The target was a DUF1840 domain-containing protein from Pseudomonadota, and the sequence used may represent only one domain of it.

Target sequence: MLITFKSHAAQDLIMMRDLAVTLMGIIGKHLGERGVITVEELPRAIQKLEAAVSDAKRTHPAEAAVDGKHDEEEEEPLHLGQRAYPFLDMLRASQREGVDVLWGV

The binder was a 124-residue nanobody (VHH), with this starting sequence: QVQLVESGGGLVQAGGSLRLSCAASGFTLSTYAMAWFRRAPGKEREFVAAISRSGASTYYTDSVKGRFTISRDHAKNTVSLQMNSLRPEDTAVYYCARVDNPSAEVITLRDIYWGQGTRVTVSA

Structure prediction before any mutation:
Amino acid sequence: MLITFKSHAAQDLIMMRDLAVTLMGIIGKHLGERGVITVEELPRAIQKLEAAVSDAKRTHPAEAAVDGKHDEEEEEPLHLGQRAYPFLDMLRASQREGVDVLWGV
Amino acid sequence: QVQLVESGGGLVQAGGSLRLSCAASGFTLSTYAMAWFRRAPGKEREFVAAISRSGASTYYTDSVKGRFTISRDHAKNTVSLQMNSLRPEDTAVYYCARVDNPSAEVITLRDIYWGQGTRVTVSA
Repeated sequence: MLITFKSHAAQDLIMMRDLAVTLMGIIGKHLGERGVITVEELPRAIQKLEAAVSDAKRTHPAEAAVDGKHDEEEEEPLHLGQRAYPFLDMLRASQREGVDVLWGV
Repeated sequence: QVQLVESGGGLVQAGGSLRLSCAASGFTLSTYAMAWFRRAPGKEREFVAAISRSGASTYYTDSVKGRFTISRDHAKNTVSLQMNSLRPEDTAVYYCARVDNPSAEVITLRDIYWGQGTRVTVSA
């Protein structure tokens, strides 16, 4: 199952449902079949997601200490920062432009 | 220079099968997650399938799940889309795409490198 997030400030972001549930849970928002993160919600949502990414870096300091890329090992899972960054970028762009983020269509 | 070249499209009757292939030049396919998108006449491009860099994970849009299989061949440096039980609504130009995220669980359209497309027509 795929979720497409849309914003006037960014091109579409296609995300697998399991990841979308994880990231929306971090923000404190339910992933329904459709929904919106309003302009008013964006600052808090960004703050929560940034905090979670920061916390994950503390549990994986080797990733933070290298040149930012060491995934030559195919079996190593992507850490939260890599998984969340495209969504975080969309939220930040949407906040800058004062537009909502939508999904479900 | 980077290029993606799709092949294998054509005309097929409903219920038939086609196998699309995507070949890369200018980079090694095995270092990227890859995807297939399609554009039906008068519609926007839509996601069809994706495969992670390692090939361990595959993802499909609901309308093709169980009928289409994405795969990669490291020896041939290709990605393929096996399309079975084709329907008229599968008629579209199919595009191979290189994806930045190596797991393919997040695809930002901004960062996709697109192939030129191969046409699939499914007749009733």

The site on the target combined strand residues (Leu2 and Leu13 to Met16), helical residues (Leu19, Gln82, Arg83 and Pro86) and two loops, one around Gln11 and the other, rich in glutamate, around Glu75. Both chains are numbered sequentially, without an antibody numbering scheme. Every structure and binding outcome described here was computed, and none was measured. Each round applied one or more replacements to the best design so far, called the parent.

## Round 1: S57R

S57R, in CDR2, was predicted to be harmless but no improvement, and was not kept. Ser57 had made no consistent contact, and the arginine only grazed target Glu75. Elsewhere, the backbone of binder Ser54 gained a hydrogen bond to Glu75, while binder Arg110 lost its salt bridge with target Asp89.

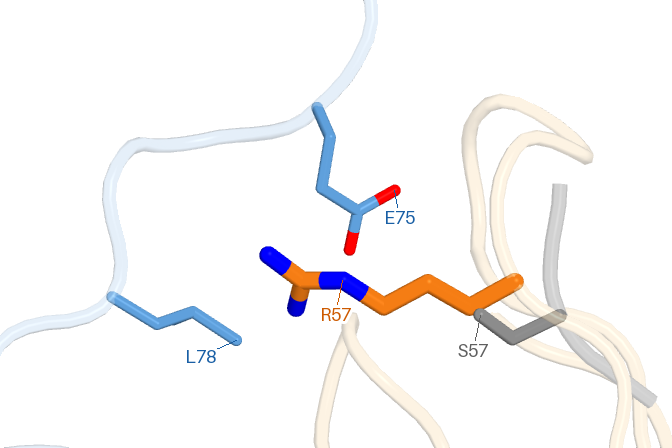
S57R beside target Glu75 and Leu78, with the old side chain in gray, the new one in orange and target residues in blue. Throughout, dashed lines are the polar contacts of just the one model drawn; some don't hold up in repeat predictions, and the text doesn't count them.

## Round 2: R110E

Computed binding stayed level with the CDR3 replacement R110E, so the parent was retained. Glutamate preserved the packing and backbone hydrogen bond with target Gln11 but gave up the salt bridge with target Asp89, and binder Leu109 lost its backbone bond to target Asp12. Tolerance of a charge reversal suggested that the bridge contributed little.

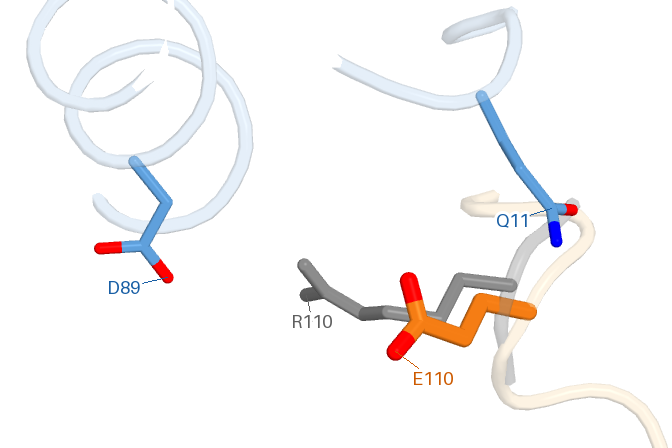
R110E with target Gln11 and Asp89.

## Round 3: Y59L+I107P

Y59L+I107P was expected to reduce affinity greatly and was discarded. In the parent, CDR2 Tyr59 rested against target Met16, and CDR3 Ile107 paired its backbone with that of target Ile14. The variant could not be placed reliably on the target. Proline lacks an amide hydrogen and may have disrupted this strand-like pairing, although its effect was not separated from that of Y59L.

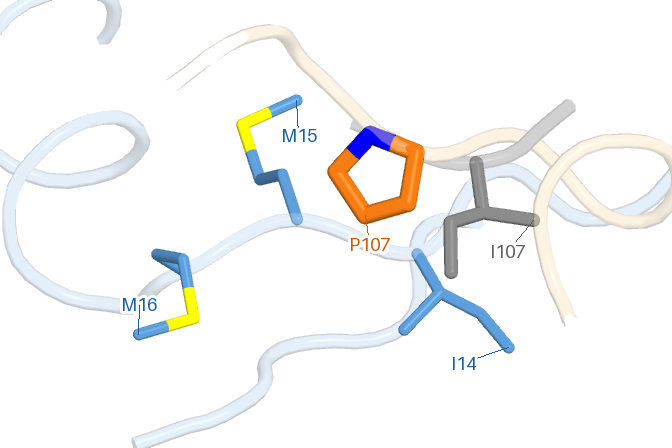
I107P with target Ile14, Met15 and Met16.

## Round 4: N101D

With N101D in CDR3, computed binding went down, and the parent stood. Asn101 had lain at the edge of contact with target Leu78 and Gln82, and no dependable complex emerged for the variant. Because aspartate is almost the same size, the added charge or the loss of an amide donor was the likely cause.

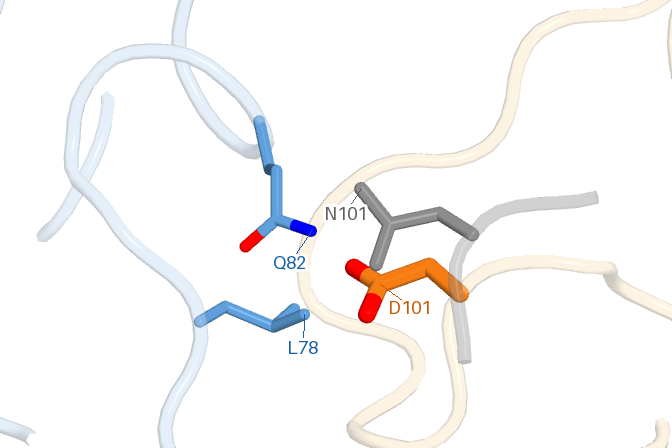
N101D near target Leu78 and Gln82.

## Round 5: Y59R+P102S+A104Y

The Y59R+P102S+A104Y variant was expected to be a much weaker binder and was dropped. Binder Tyr59 and Pro102 had packed against target Met16 and Leu78, respectively, while CDR3 Ala104 just brushed Met16. Polar groups facing these nonpolar residues, or crowding by the new tyrosine, could have been responsible, but the variant's binding mode was too uncertain to tell.

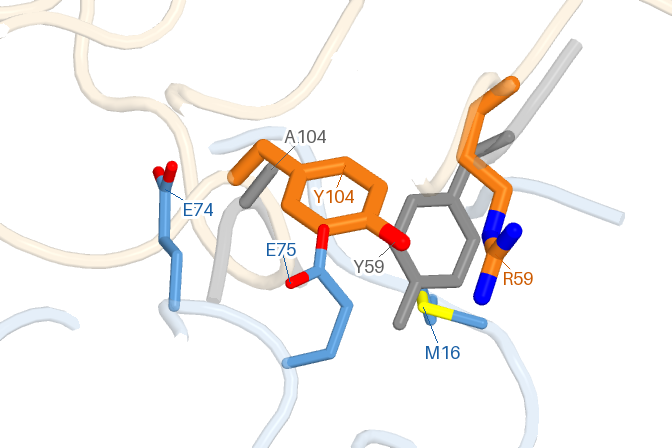
Y59R+A104Y with target Met16, Glu74 and Glu75.

## Round 6: R53I+E105D

R53I+E105D was predicted to be harmful and was not adopted. CDR2 Arg53 had only skimmed target Glu73 and Glu74. CDR3 Glu105 had been far more engaged, bonding to the backbone of target Met16, packing against Met16 and Leu19, and forming a salt bridge with target Arg83. The pair removed a positive charge near the acidic loop and shortened a central side chain, but without a reliable structure neither change could be singled out.

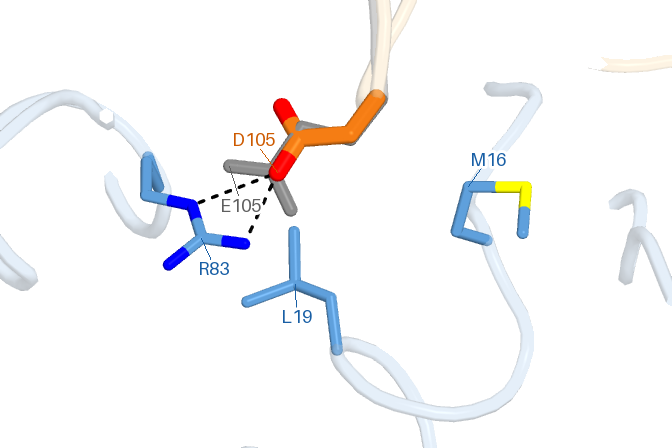
E105D with target Met16, Leu19 and Arg83.

## Round 7: A104L+I107V+L109I

Computed binding fell with A104L+I107V+L109I, and these CDR3 replacements were set aside. Binder Ile107 and Leu109 had formed backbone hydrogen bonds with target Ile14 and Asp12, and binder Ala104 had sat near target Met16. The new contacts could not be established. Since all three side chains stayed aliphatic, size or branching probably mattered.

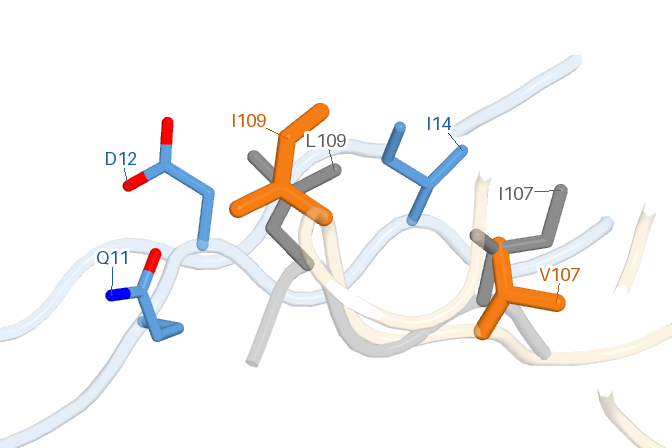
I107V+L109I alongside target Gln11, Asp12 and Ile14.

## Round 8: Y59W

Y59W was expected to leave affinity about the same and was not carried forward. Tryptophan lay against target Met16 much as tyrosine had, consistent with the favorable packing of aromatic rings on methionine. Binder Leu109 lost its backbone bond to target Asp12, and binder Arg110 its bridge to target Asp89, at no evident net cost.

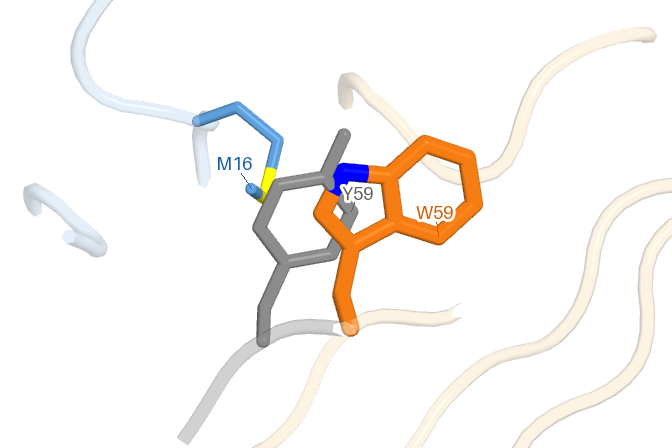
Y59W next to target Met16.

## Round 9: R53K+N101W+E105M

R53K+N101W+E105M was predicted to be very harmful, leaving the parent in place. Binder Arg53 and Asn101 had made only marginal contacts, whereas Glu105 had paired with target Arg83. Methionine cannot form that salt bridge, and tryptophan may have been too bulky near target Leu78 and Gln82. Both explanations remained tentative, as the variant had no well-defined position on the target.

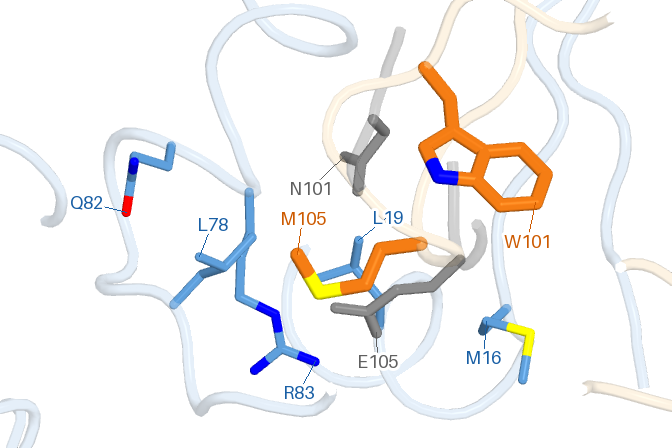
N101W+E105M among target Met16, Leu19, Leu78, Gln82 and Arg83.

## Round 10: S54K

The CDR2 replacement S54K was expected to enhance affinity, and this variant became the parent. Ser54 had simply packed against target Glu74. Lys54 hydrogen-bonded to the backbone of target Glu72, lay against target Glu75, and bonded to it through its own backbone. Binder Arg53 also gained a backbone hydrogen bond to Glu75, and binder Thr108 settled against target Leu13. A long, positively charged side chain plausibly suited the acidic loop, although the lysine formed no modelled salt bridge.

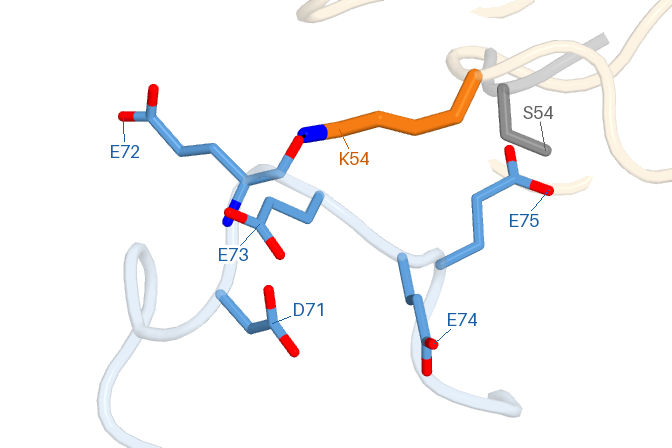
S54K with target residues Asp71 to Glu75.

## Round 11: A104G

A104G lowered computed binding and was rejected. Ala104 had made only glancing contact with target Met16, and the variant gave no trustworthy complex, so contacts did not explain the loss. Glycine may have made CDR3 too flexible just before its paired segment.

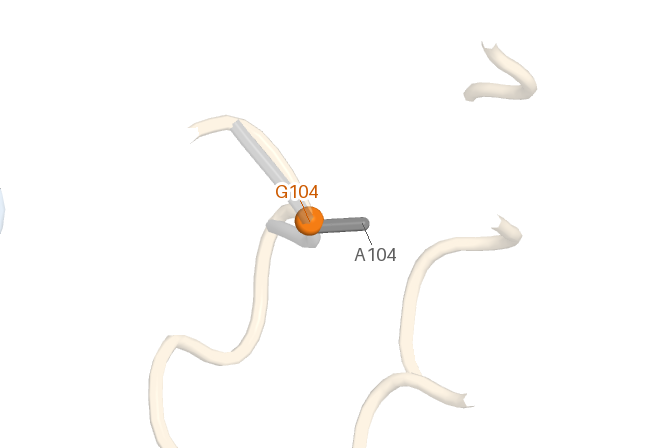
A104G, with no target residue close enough to be drawn.

## Round 12: E105F

E105F was expected to give a far weaker binder and was not kept. The parent's glutamate had engaged target Met16, Leu19 and Arg83, whereas no convincing arrangement was found with phenylalanine. This single replacement showed that binder position 105 was sensitive, probably because a bulky neutral ring could neither fit the space nor complement the arginine.

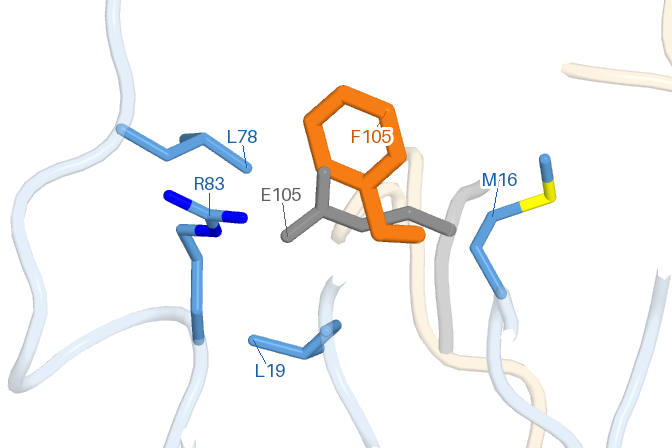
E105F with target Met16, Leu19, Leu78 and Arg83.

## Round 13: S57R+E105D+T108A

Computed binding went up with S57R+E105D+T108A, and all three replacements entered the parent. Binder Asp105 kept the backbone bond and packing with target Met16 and the salt bridge with target Arg83, but no longer packed against Leu19. Binder Arg57 had no persistent contact, and Ala108 touched target Leu13 more lightly than threonine had. Hydrogen bonds from binder Lys54 to target Glu72 and from binder Arg110 to target Gln11 disappeared.

The contacts therefore did not account for the gain, and no one replacement could be credited. Aspartate was evidently acceptable at position 105 in this setting, despite the result of round 6.

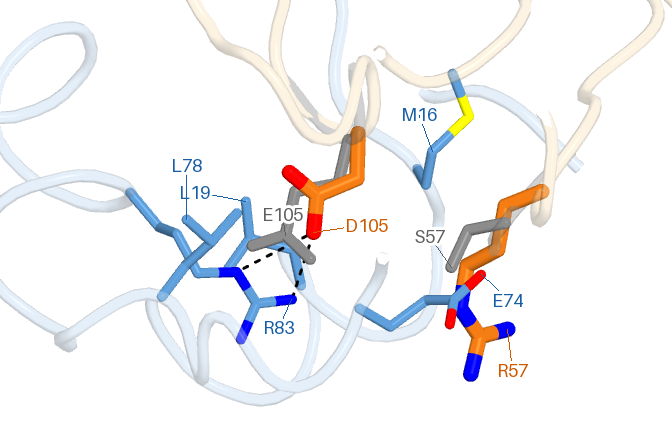
S57R+E105D with target Met16, Leu19, Glu74, Leu78 and Arg83.

## Round 14: L109K

L109K, in CDR3, was expected to reduce affinity and was dropped. Lysine retained the backbone bond and packing with target Asp12 and even added a salt bridge to it. However, the leucine's packing against target Ile14 was lost, as was that of binder Ser103 against target Leu78. The new ion pair apparently did not repay the loss of nonpolar contact, perhaps because charged groups are costly to remove from water.

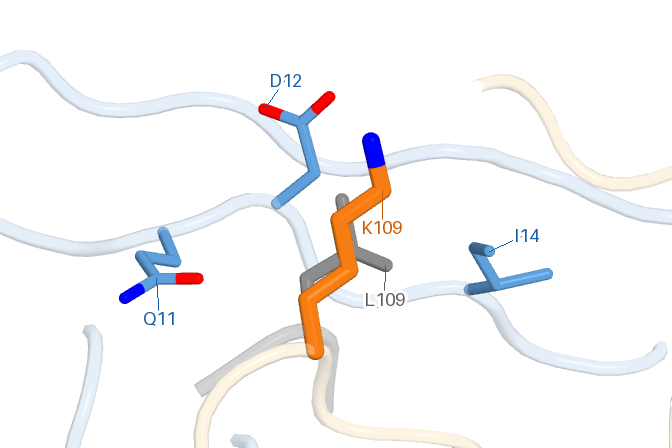
L109K beside target Gln11, Asp12 and Ile14.

## Round 15: S52Y+D105Y+I107L

Computed binding dropped sharply with S52Y+D105Y+I107L, so the parent was unchanged. CDR2 Ser52 had lacked a stable partner, while binder Asp105 and Ile107 had bonded to the backbone of the target strand. The variant's placement was unresolved. Losing the acid opposite target Arg83 to an aromatic ring echoed E105F, although the other two replacements may have contributed.

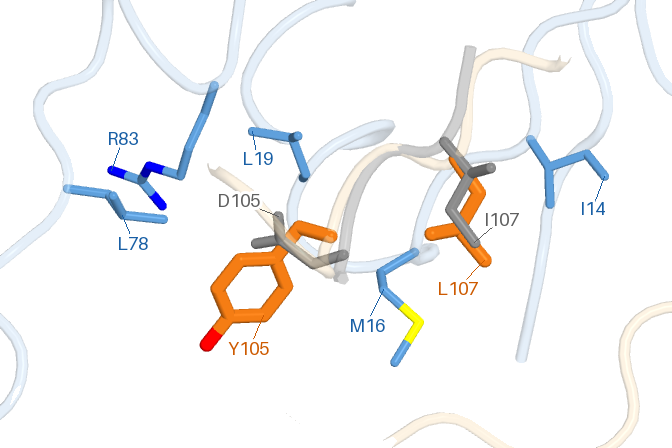
D105Y+I107L with target Ile14, Met16, Leu19, Leu78 and Arg83.

## Round 16: R53Y+V106M

R53Y+V106M was predicted to be neutral and was not retained. In this parent, binder Arg53 formed a salt bridge with target Glu76, which tyrosine exchanged for packing against Glu75. CDR3 Val106 had nestled among target Leu13, Leu19, Arg83 and Pro86, and methionine occupied the same largely hydrophobic patch, reaching Met15 in place of Arg83. Binder Ser103 lost its packing against target Leu78.

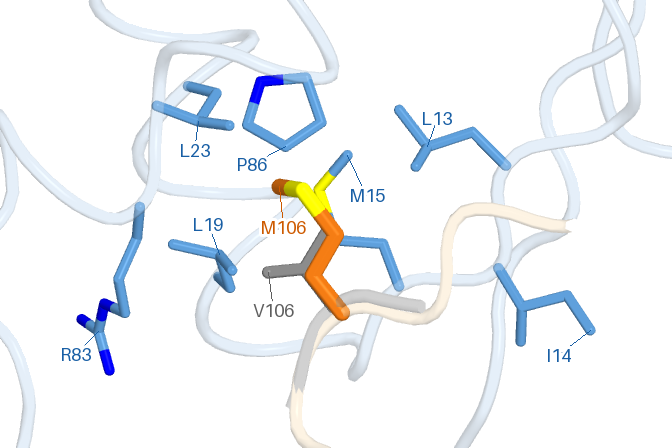
V106M among target Leu13, Met15, Leu19, Arg83 and Pro86.

## Round 17: R53H

R53H made little difference to computed binding, and arginine stayed. Like tyrosine, histidine traded the salt bridge with target Glu76 for packing against Glu75, while binder Arg110 gained packing against target Asp89. The bridge from position 53 thus appeared replaceable.

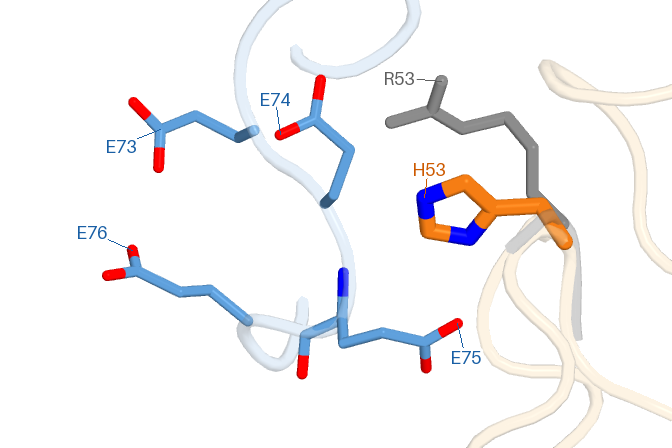
R53H with target residues Glu73 to Glu76.

## Round 18: A108S+R110N

The A108S+R110N variant was expected to be a stronger binder and became the parent. In CDR3, Ser108 remained only loosely in touch with target Asp12, Leu13 and Pro86, as alanine had been. Binder Asn110 gave up the salt bridge with target Asp89 and hydrogen-bonded to the backbone of target Gln11. That bond may have secured the end of the paired segment, but neither replacement was tested alone.

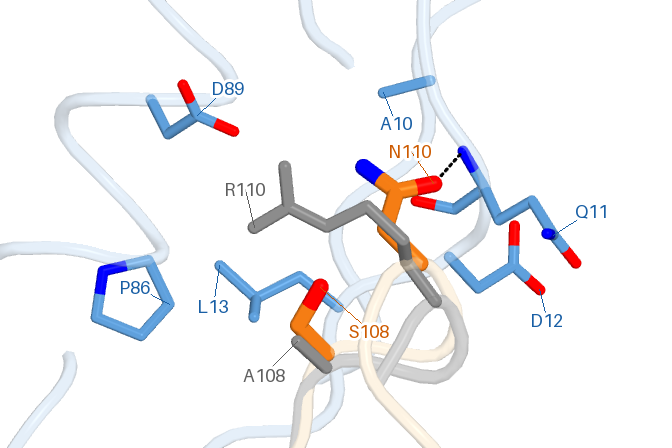
A108S+R110N with target Gln11, Asp12, Leu13, Pro86 and Asp89.

## Round 19: Y59P+P102G

Y59P+P102G was predicted to be harmful and was discarded. Binder Pro59 still met target Met16, but Gly102 lost the light contact that proline had made with target Leu78. Binder Asn101 lost a hydrogen bond to the backbone of target Gln82, although binder Asn110 gained contact with target Gln11. Removing the aromatic ring or altering backbone flexibility in either loop could explain the decline.

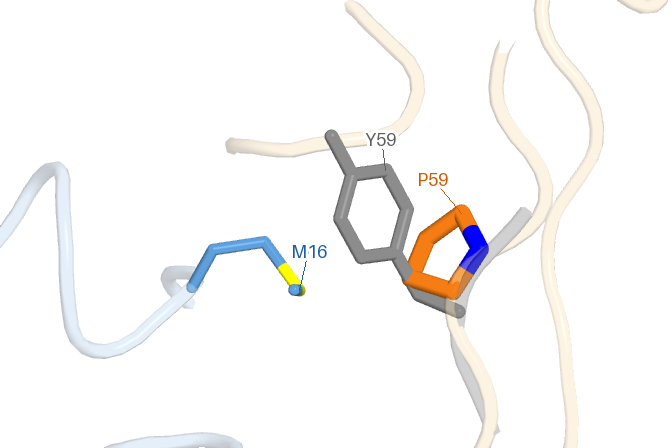
Y59P next to target Met16.

## The resulting design

The best design came from round 18 and carried S54K+S57R+E105D+T108S+R110N. It was expected to be a much stronger binder than the starting nanobody, and its interface was predicted with confidence.

Final sequence: QVQLVESGGGLVQAGGSLRLSCAASGFTLSTYAMAWFRRAPGKEREFVAAISRKGARTYYTDSVKGRFTISRDHAKNTVSLQMNSLRPEDTAVYYCARVDNPSADVISLNDIYWGQGTRVTVSA

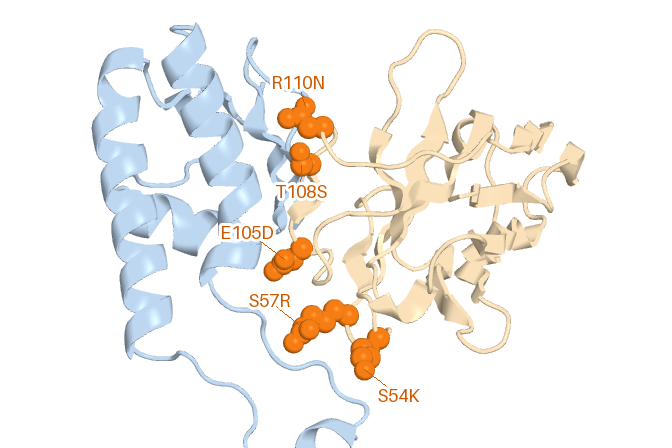
The whole final complex, with the target in pale blue, the binder in pale orange and side chains that differ from the start as orange spheres.

The predictions favored a CDR3 lying along the target strand, with the backbones of binder positions 105, 107 and 109 bonded to target Met16, Ile14 and Asp12. Within this segment, they favored an acid at 105 facing target Arg83, a hydrophobic residue such as valine or methionine at 106, and retention of Ile107 and Leu109. Position 110 did not need a positive charge, and the best design combined asparagine there with serine at 108.

Around this core, binder framework residues Phe37 and Phe47 covered target Ile14 and Leu2, an aromatic residue at binder position 59 suited target Met16, and binder Asn101 bonded to the backbone of target Gln82. Facing the acidic loop, lysine at binder position 54 was the only replacement predicted to help on its own. In the final model, binder Ser52, Lys54, Ala56 and Arg57 all converged on target Glu75, the last through a salt bridge not seen when it was introduced.

The predictions argued against aspartate at binder position 101, glycine at 104, an aromatic ring at 105 and lysine at 109. Proline at 59 or 107 and bulky residues at 104 were also disfavored, though they were tested only in combination with other replacements.